# Reading a binding surface, one side chain at a time

The surface we are looking at is mostly loop, with a stretch of strand at one side and a helix at the other. It belongs to bacterial 2-C-methyl-D-erythritol 2,4-cyclodiphosphate synthase, an enzyme of isoprenoid biosynthesis, and covering it is a helical minibinder of 82 residues. All the structures here are computed, so every effect on binding is a prediction and not a measurement.

The target sequence: MQFKIGMGYDIHKLIIGRPLKLGGIEIPFTKGPKAHSDGDVLLHALIDALLGATGKGDIGQHFPDTDAKWKDAKSTDMLVQVFKPIYEREWAVNNLDATILTEQPKLKKYIPAMREHLANILQMEKMDVNIKAGTNEECGEIGRGEAIAAQVVVLLELRPRSKHPFSIT

The starting binder: QNLLEIVKRILEKNPEAAEAIFRIVIAAIAEVQDLLDDAEDDEGGDKDEIKALEEILAILFEIFKYIVKNYPKEIEPFLEQQ

Structure prediction before any mutation:
């Protein structure tokens, strides 16, 4: 039985007029992240954690800001690109734990949808995807509502694929 | 509800008003969001009040998005001060 651990962190400035996406869910708000992609800090931290767990560097090495290919990219697509080879090498995400740090908006009502979305992409049970939200207690850029951050820890487990046929229907 | 159409007509004739209207809309969104958060935190809160606040908030976000899309130059001085 083999395990690998990875950790990721991402932070973006919040600027008025940009959409806010977190965990693949668009959230009504007046601000959104300043980023070349859609700026989903939760997915970016998750990508970073997966790359870390597999020894593949960090998100910036795989999705550089200087590459026009990733301008306005969907972070879900970036996640799929990173996860597909991990899955093909028979690694599963055993569990993940995440924290989103922002003063506003309140995220509680959106967290179940984020968990479902990530569980579907990563082929996990929803109960193994945990997402927490907190403020930065009015401290620093996050505490002033000027930035949003996320942290993710993942545990990968080597799981040989079942020989049972998959139902497509 | 005609509020979005009223704003569109005002701004078509008076694009210089976009910054002032934008400030009002952002302040209104913040106030309505606070009221909605309070109503939702008060378990067993008034479902008719929550629905009314959600409807007001949706209209305010439509106006917000319209101004951001159609009057970016006019609101740029405000955005630079934030």
């Amino acid at each position: 039985m083999q395990f690998k651990i990875g950790m990721g962190y991402d932070i973006h400035k919040l600027i008025i007029g940009r959409p806010l996406k977190l965990g693949g869910i668009e959230i009504p708000f007046t601000k959104g992240p300043k980023a070349h992609s859609d700026g989903d800090v939760l997915l970016h931290a998750l990508i970073d954690a997966l790359l870390g767990a597999t020894g593949k560097g960090d998100i910036g090495q795989h999705f550089p800001d200087t590459d026009a290919k990733w301008k306005d990219a969907k972070s879900t697509d970036m996640l799929v690109q990173v996860f597909k080879p991990i899955y093909e090498r028979e690694w599963a995400v055993n569990n993940l734990d995440a924290t989103i740090l922002t003063e506003q908006p309140k995220l509680k009502k959106y967290i179940p949808a984020m968990r479902e979305h990530l569980a579907n992409i990563l082929q996990m049970e929803k109960m193994d995807v945990n997402i927490k939200a907190g403020t930065n207690e009015e401290c620093g850029e996050i505490g002033r509502g000027e930035a949003i951050a996320a942290q993710v820890v993942v545990l990968l487990e080597l799981r040989p694929r079942s020989k049972h046929p998959f139902s497509i229907t | 509800q005609n509020l979005l159409e009223i704003v569109k007509r005002i701004l078509e004739k008076n694009p210089e008003a976009a910054e002032a209207i934008f400030r009002i809309v952002i302040a209104a969104i913040a106030e309505v969001q606070d009221l909605l958060d309070d109503a939702e935190d008060d378990e067993g809160g008034d479902k008719d009040e929550i629905k009314a606040l959600e409807e007001i908030l949706a209209i305010l976000f439509e106006i917000f998005k319209y101004i951001v899309k159609n009057y970016p130059k006019e609101i740029e001085p405000f955005l630079e001060q934030q």

On the target, find I16 on the strand, then G17 and the run of P28, F29 and T30 in loops. The binder meets these with side chains from its second, third and fourth helices and its tail. Its second helix also reaches the target's K106, in a loop, and K109, in a helix.

At each step, a script makes one or more swaps in the reference, the leading design at that point, and we compare the result with that reference. We begin with the starting binder in that role.

## 1. D37Q

We start on the binder's second helix, where D37 rests against the target's K106. The swap replaces aspartate with the longer, neutral glutamine.

Predicted binding is weaker, and the reference stays. Q37 still touches K106, so the likely loss is electrostatic: an acid can benefit from a nearby lysine even without forming a salt bridge.

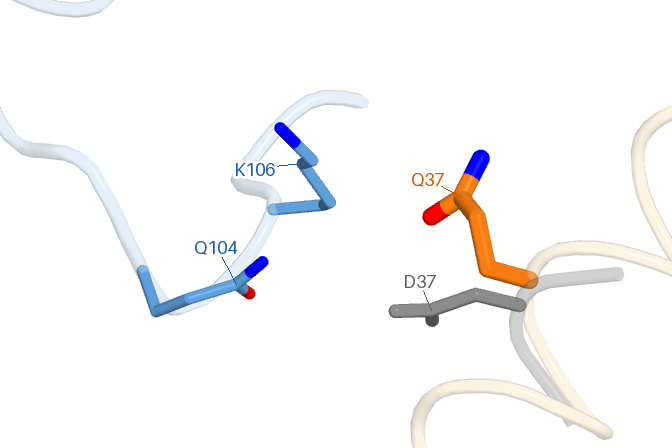
D37Q near the target's Q104 and K106, with the old side chain in gray, the new one in orange and target residues in blue. Here and below, any dashes link polar atoms that lie close in one sampled model; a bond that most other predictions lack is treated as absent in the text.

## 2. L79F

Now to the binder's fourth helix. L79 lies against the target's I16, and we exchange it for phenylalanine, also hydrophobic but larger and flatter.

Computed binding goes down sharply, so we keep leucine. The model cannot place this variant on the target with confidence, which leaves no contacts to interpret. One possibility is that a rigid ring does not fit the space leucine occupies.

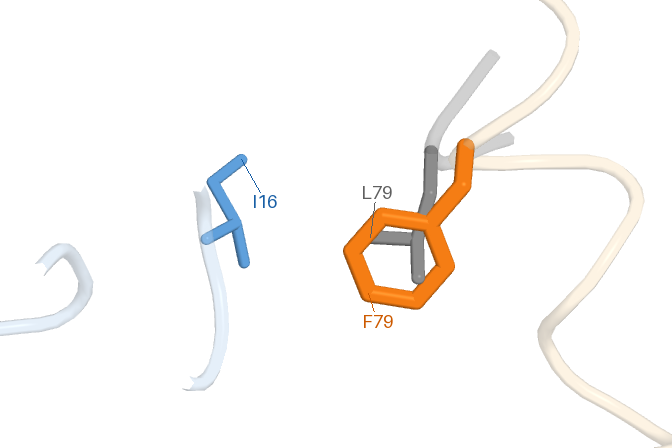
The L79F swap and the target's I16.

## 3. F64L

F64, on the binder's third helix, spans the target's I16, G17 and T30. Here we trade the ring for leucine.

The swap is expected to hurt badly, and we set it aside. No reliable binding arrangement emerges. Since glycine has no side chain, G17 leaves backbone exposed for a flat ring to cover, and leucine may lack the breadth to do that while reaching the residues on either side.

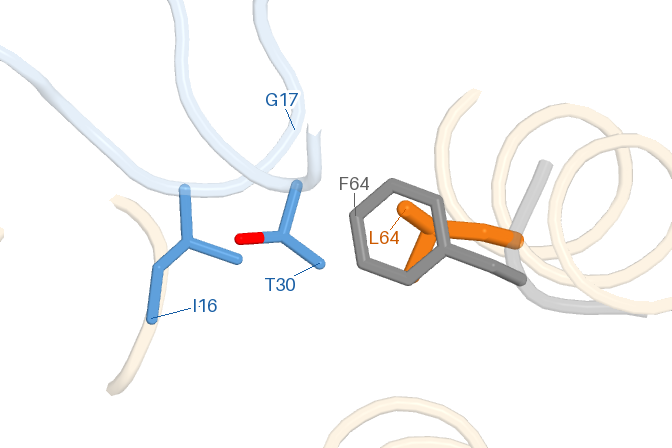
F64L beside the target's I16, G17 and T30.

## 4. F61L

One turn back along the same helix, the binder's F61 sits on the target's P28, F29 and T30. It too becomes leucine.

Predicted binding is weaker, and phenylalanine stays. L61 holds on to P28 but loses F29 and T30. The smaller side chain apparently covers just one end of a loop segment that the ring covers in full.

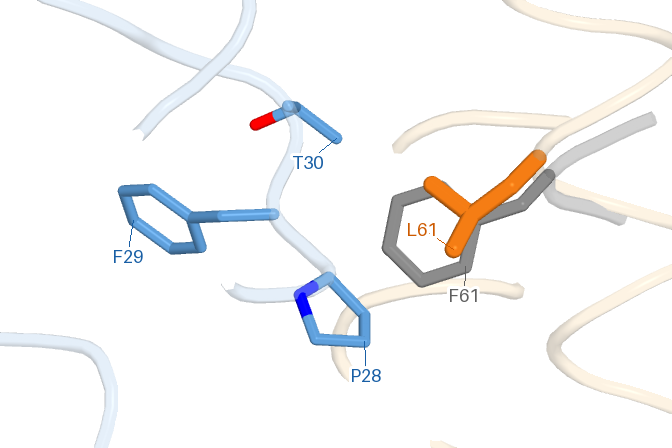
F61L next to the target's P28, F29 and T30.

## 5. L36W and D41N

Both of these swaps are on the binder's second helix. L36, which only grazes the target's K109, becomes tryptophan. D41, which has no regular partner on the target, becomes asparagine.

Together they send computed binding down, and neither is kept. W36 does lie against K109, while N41 remains out of contact. But the binder's E40 loses its salt bridge to K109, and the binder's E54 takes it up. The bulky ring may disturb that pairing, or removing an acid near the target's lysines may be the cost. We cannot separate the two.

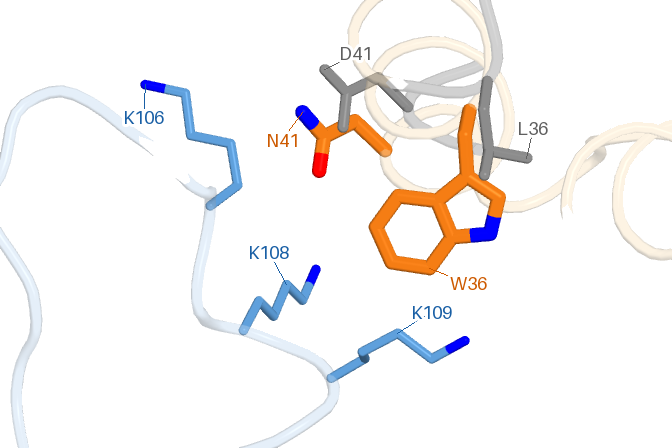
L36W and D41N, with the target's K106, K108 and K109.

## 6. F78W

Back on the binder's fourth helix, F78 makes only glancing contact with the target's I16. We enlarge it to tryptophan.

Predicted binding is stronger, and this design becomes the reference. W78 now settles against I16. The larger ring system probably closes a gap and buries more of that hydrophobic side chain.

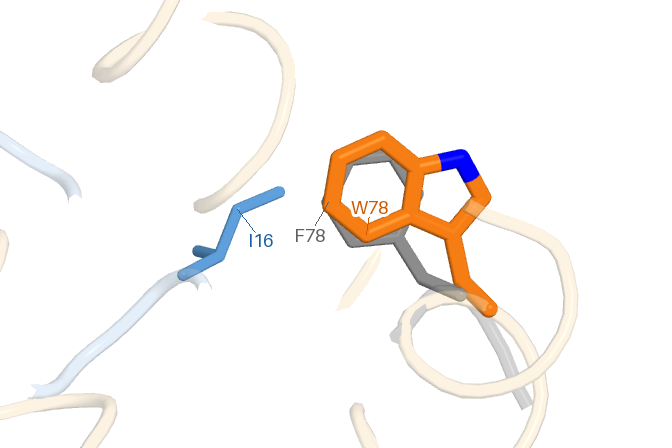
F78W alongside the target's I16.

## 7. F61Y

We return to the binder's F61, over the target's P28 to T30 loop. Tyrosine keeps the ring and adds a hydroxyl.

This is expected to hurt, so the reference is unchanged. Y61 touches the target's E26 and hydrogen bonds to it, and it keeps P28, but it leaves F29 and T30. Elsewhere, the binder's I26 meets T30, its Q33 hydrogen bonds to the P28 backbone, and its E54 pairs with K109. Meanwhile the binder's F22 and F64 both lose the target's I16.

The new polar contacts seem not to repay the lost packing. Notice that leucine and tyrosine at this position both give up F29 and T30.

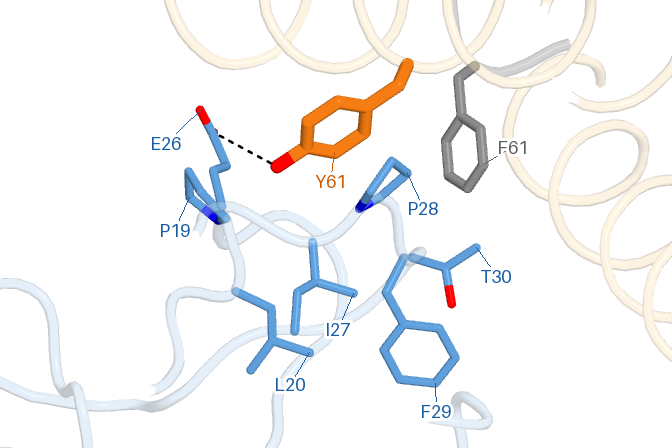
F61Y among target residues including E26, P28, F29 and T30.

## 8. F64L

With W78 now in the binder, leucine again replaces F64, the ring that covers the target's I16, G17 and T30.

Computed binding drops steeply, and we keep the ring. As before, the model finds no placement we can trust. The added packing from W78 apparently cannot stand in for what F64 supplies.

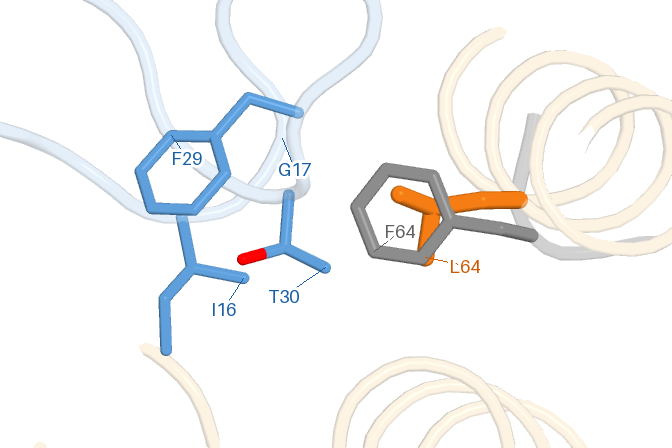
F64L with the target's I16, G17, F29 and T30.

## 9. K13E and V68N

K13, on the binder's first helix and clear of the target, becomes glutamate. At the same time V68, on the third helix and touching the target's G17, becomes asparagine.

Computed binding goes up, and both swaps enter the reference. E13 stays out of contact. N68 keeps the contact with G17 and adds a hydrogen bond to its backbone, something valine's side chain cannot do. That bond is a plausible explanation, but the charge reversal comes with it, so we cannot credit either swap alone.

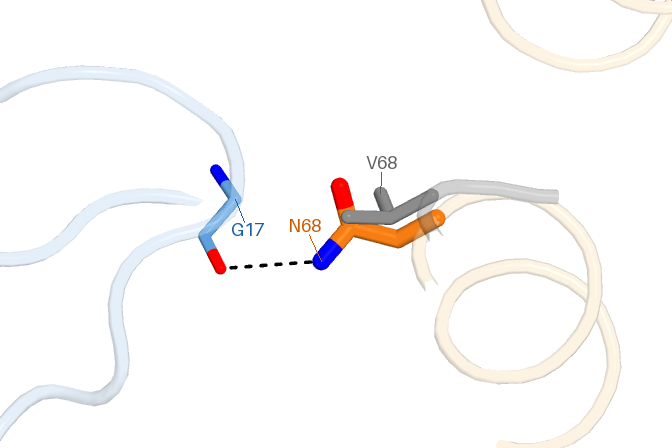
The K13E and V68N step, with the target's G17.

## 10. I6R

I6 is also on the binder's first helix and does not engage the target. We put a charged arginine in place of this hydrophobic residue.

Predicted binding is essentially unchanged, and we stay with the reference. R6 finds no target partner either, which probably explains why so large a chemical change matters so little.

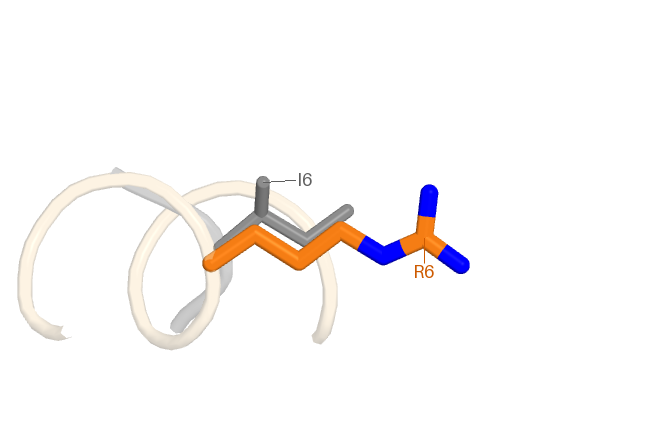
I6R, with no target residue near enough to appear.

## 11. K73E

Next comes a charge reversal on the binder's fourth helix. K73, which has no lasting contact with the target, becomes glutamate.

The swap is expected neither to help nor to hurt, and it is not carried forward. E73 also stays off the target. This suggests that extra negative charge is not enough in itself, at least at this position.

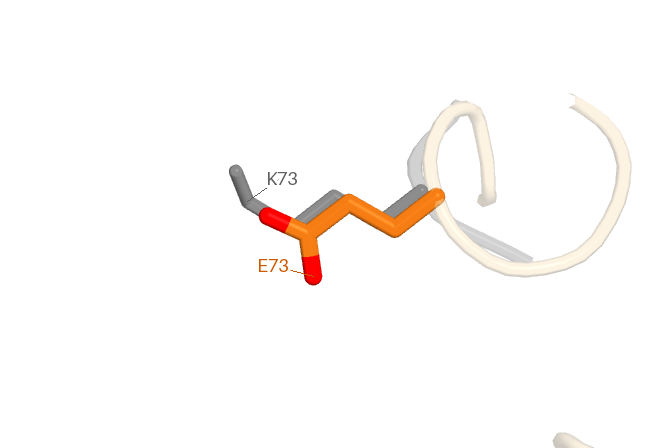
K73E, at a site with no target residue close enough to draw.

## 12. F64Q

This time the binder's F64, lying across the target's I16, G17 and T30, becomes glutamine, a flexible side chain with a polar tip.

Predicted binding is much weaker, so F64 remains. Q64 hydrogen bonds to the G17 backbone, but the ring's packing is gone and the binder shifts on the target. Its F22 moves from I16 to G17, and its I26 meets G17 and T30. Its F61 loses F29, and its L79 loses I16.

Taken with the leucine results, this suggests that the broad ring seats the whole binder. Neither a smaller hydrophobic group nor a hydrogen bond replaces it.

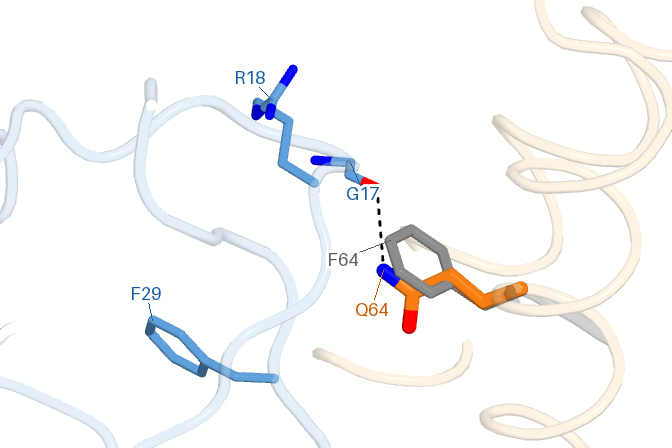
F64Q with the target's G17, R18 and F29, the old binder overlaid on the new pose.

## 13. K65W

Right next door on the binder's third helix, K65 makes no consistent contact with the target. We swap it for tryptophan.

Predicted binding comes out stronger, giving us a new reference. W65 lies along the target's G17, R18 and P19, and the binder's F61 regains a contact with T30 that had lapsed. A wide ring suits exposed backbone, proline and the hydrocarbon part of arginine, so the gain probably comes from covering more of this loop.

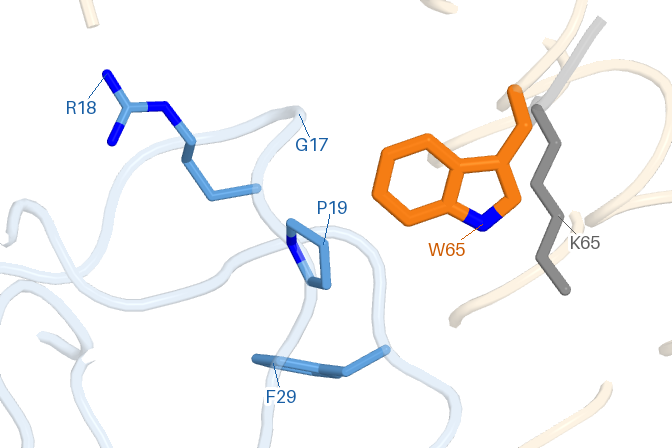
K65W with the target's G17, R18, P19 and F29.

## 14. V25L

V25 is on the binder's second helix but has no regular contact with the target. Leucine makes it a little larger.

Computed binding holds about level, and we keep valine. L25 does not engage the target either, so the extra carbon seems to add nothing to the interface.

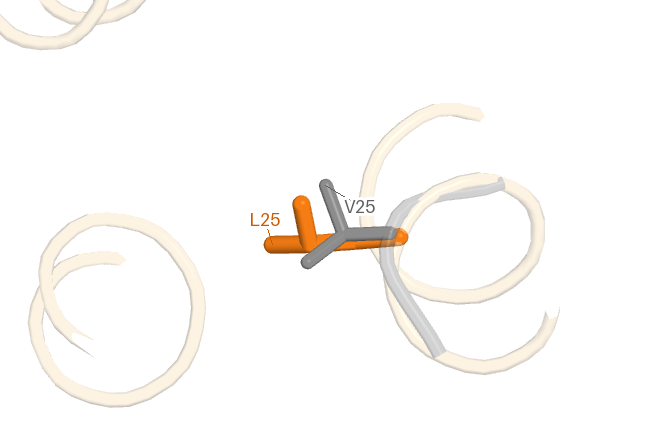
V25L, where the target is too distant to be drawn.

## 15. N68V and L79F

The binder's N68, which touches the target's G17 and hydrogen bonds to its backbone, goes back to valine. Its L79, against the target's I16, becomes phenylalanine.

The pair is expected to hurt a great deal, and both are dropped. V68 still touches G17, without the hydrogen bond, and F79 still touches I16. L79F alone weakened predicted binding sharply in step 2, which makes it a suspect here, although these contacts reveal no clash. The lost bond may contribute too, but this step cannot tell us how much.

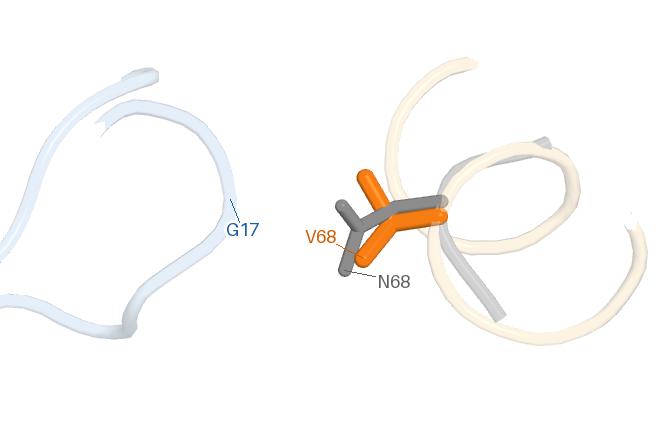
The N68V swap and the target's G17.

## 16. F22Y and E76K

On the binder's second helix, F22 rests on the target's I16, and it becomes tyrosine. On the fourth helix, E76 is clear of the target, and it becomes lysine.

Predicted binding stays about where it is, and so does the reference. Y22 keeps the contact with I16, and K76 picks up none. Unless the swaps cancel each other, position 22 seems to have room for a hydroxyl.

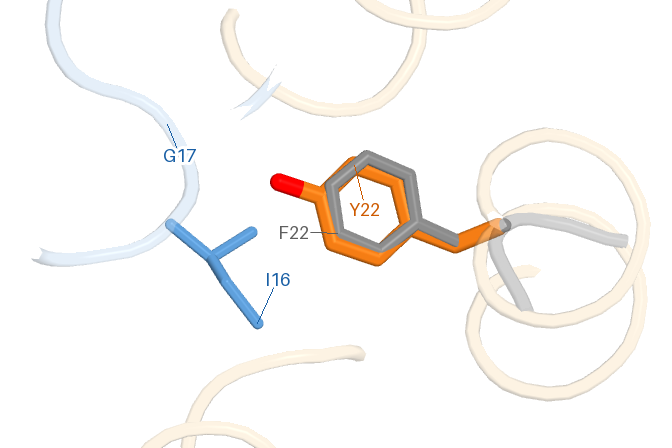
F22Y near the target's I16 and G17.

## 17. I26K

In the reference, I26 on the binder's second helix just brushes the target's I16 and T30. We replace it with lysine.

Computed binding goes down, and isoleucine stays. K26 actually makes fuller contact with both I16 and T30, so contact alone does not explain the result. A likely cost is bringing a charge into a largely hydrophobic patch with no acid to pair with it.

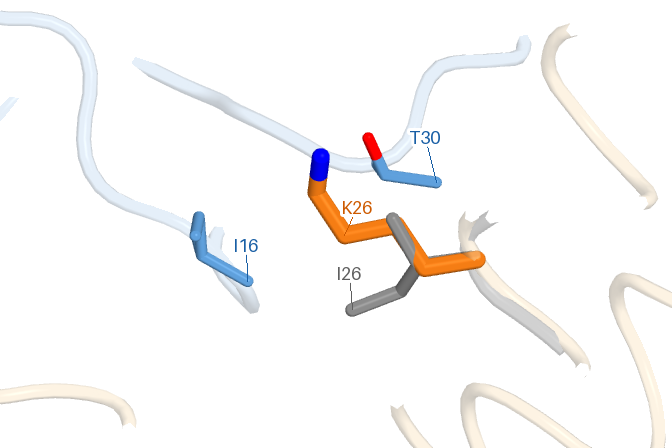
I26K beside the target's I16 and T30.

## What this target asks of a binder

The best design overall is the reference from step 13, carrying K13E, K65W, V68N and F78W. Its predicted binding is much stronger than that of the starting binder, and its interface is modeled with confidence.

The final sequence: QNLLEIVKRILEENPEAAEAIFRIVIAAIAEVQDLLDDAEDDEGGDKDEIKALEEILAILFEIFWYINKNYPKEIEPWLEQQ

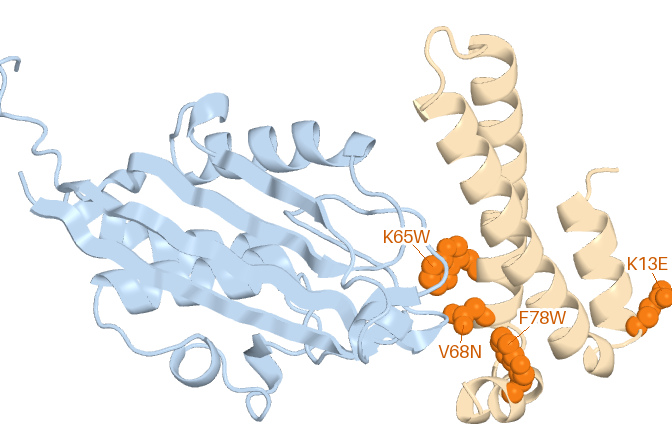
The whole final complex, with the target in pale blue, the binder in pale orange and side chains that differ from the start as orange spheres.

The predictions favor hydrophobic cover around the target's I16, supplied by the binder's F22, F64, W78 and L79, with Q82 alongside. Phenylalanine at 64 looks especially hard to replace. Tryptophan is favored at 78, leucine is preferred to phenylalanine at 79, and tyrosine appears tolerated at 22.

Along the target's G17 to P19 loop, they favor tryptophan at binder position 65. Asparagine at 68 offers a hydrogen bond to the backbone, though its benefit is never isolated from K13E. Over the target's P28 to T30, they favor phenylalanine at 61, supported by the binder's I29 against T30 and its Q33 bonded to the P28 backbone. Near the target's lysines, they favor keeping the binder's acids, D37 by K106 and E40 paired with K109.

What should we avoid? The predictions argue against shrinking the rings at binder positions 61 and 64, trading their packing for a hydrogen bond, or putting lysine at 26. Swaps at 6, 25 and 73, which stay off the target, make little computed difference. The clearest predicted gains come from keeping the central rings in place and adding broad aromatic side chains where the target's surface is within reach but not yet covered.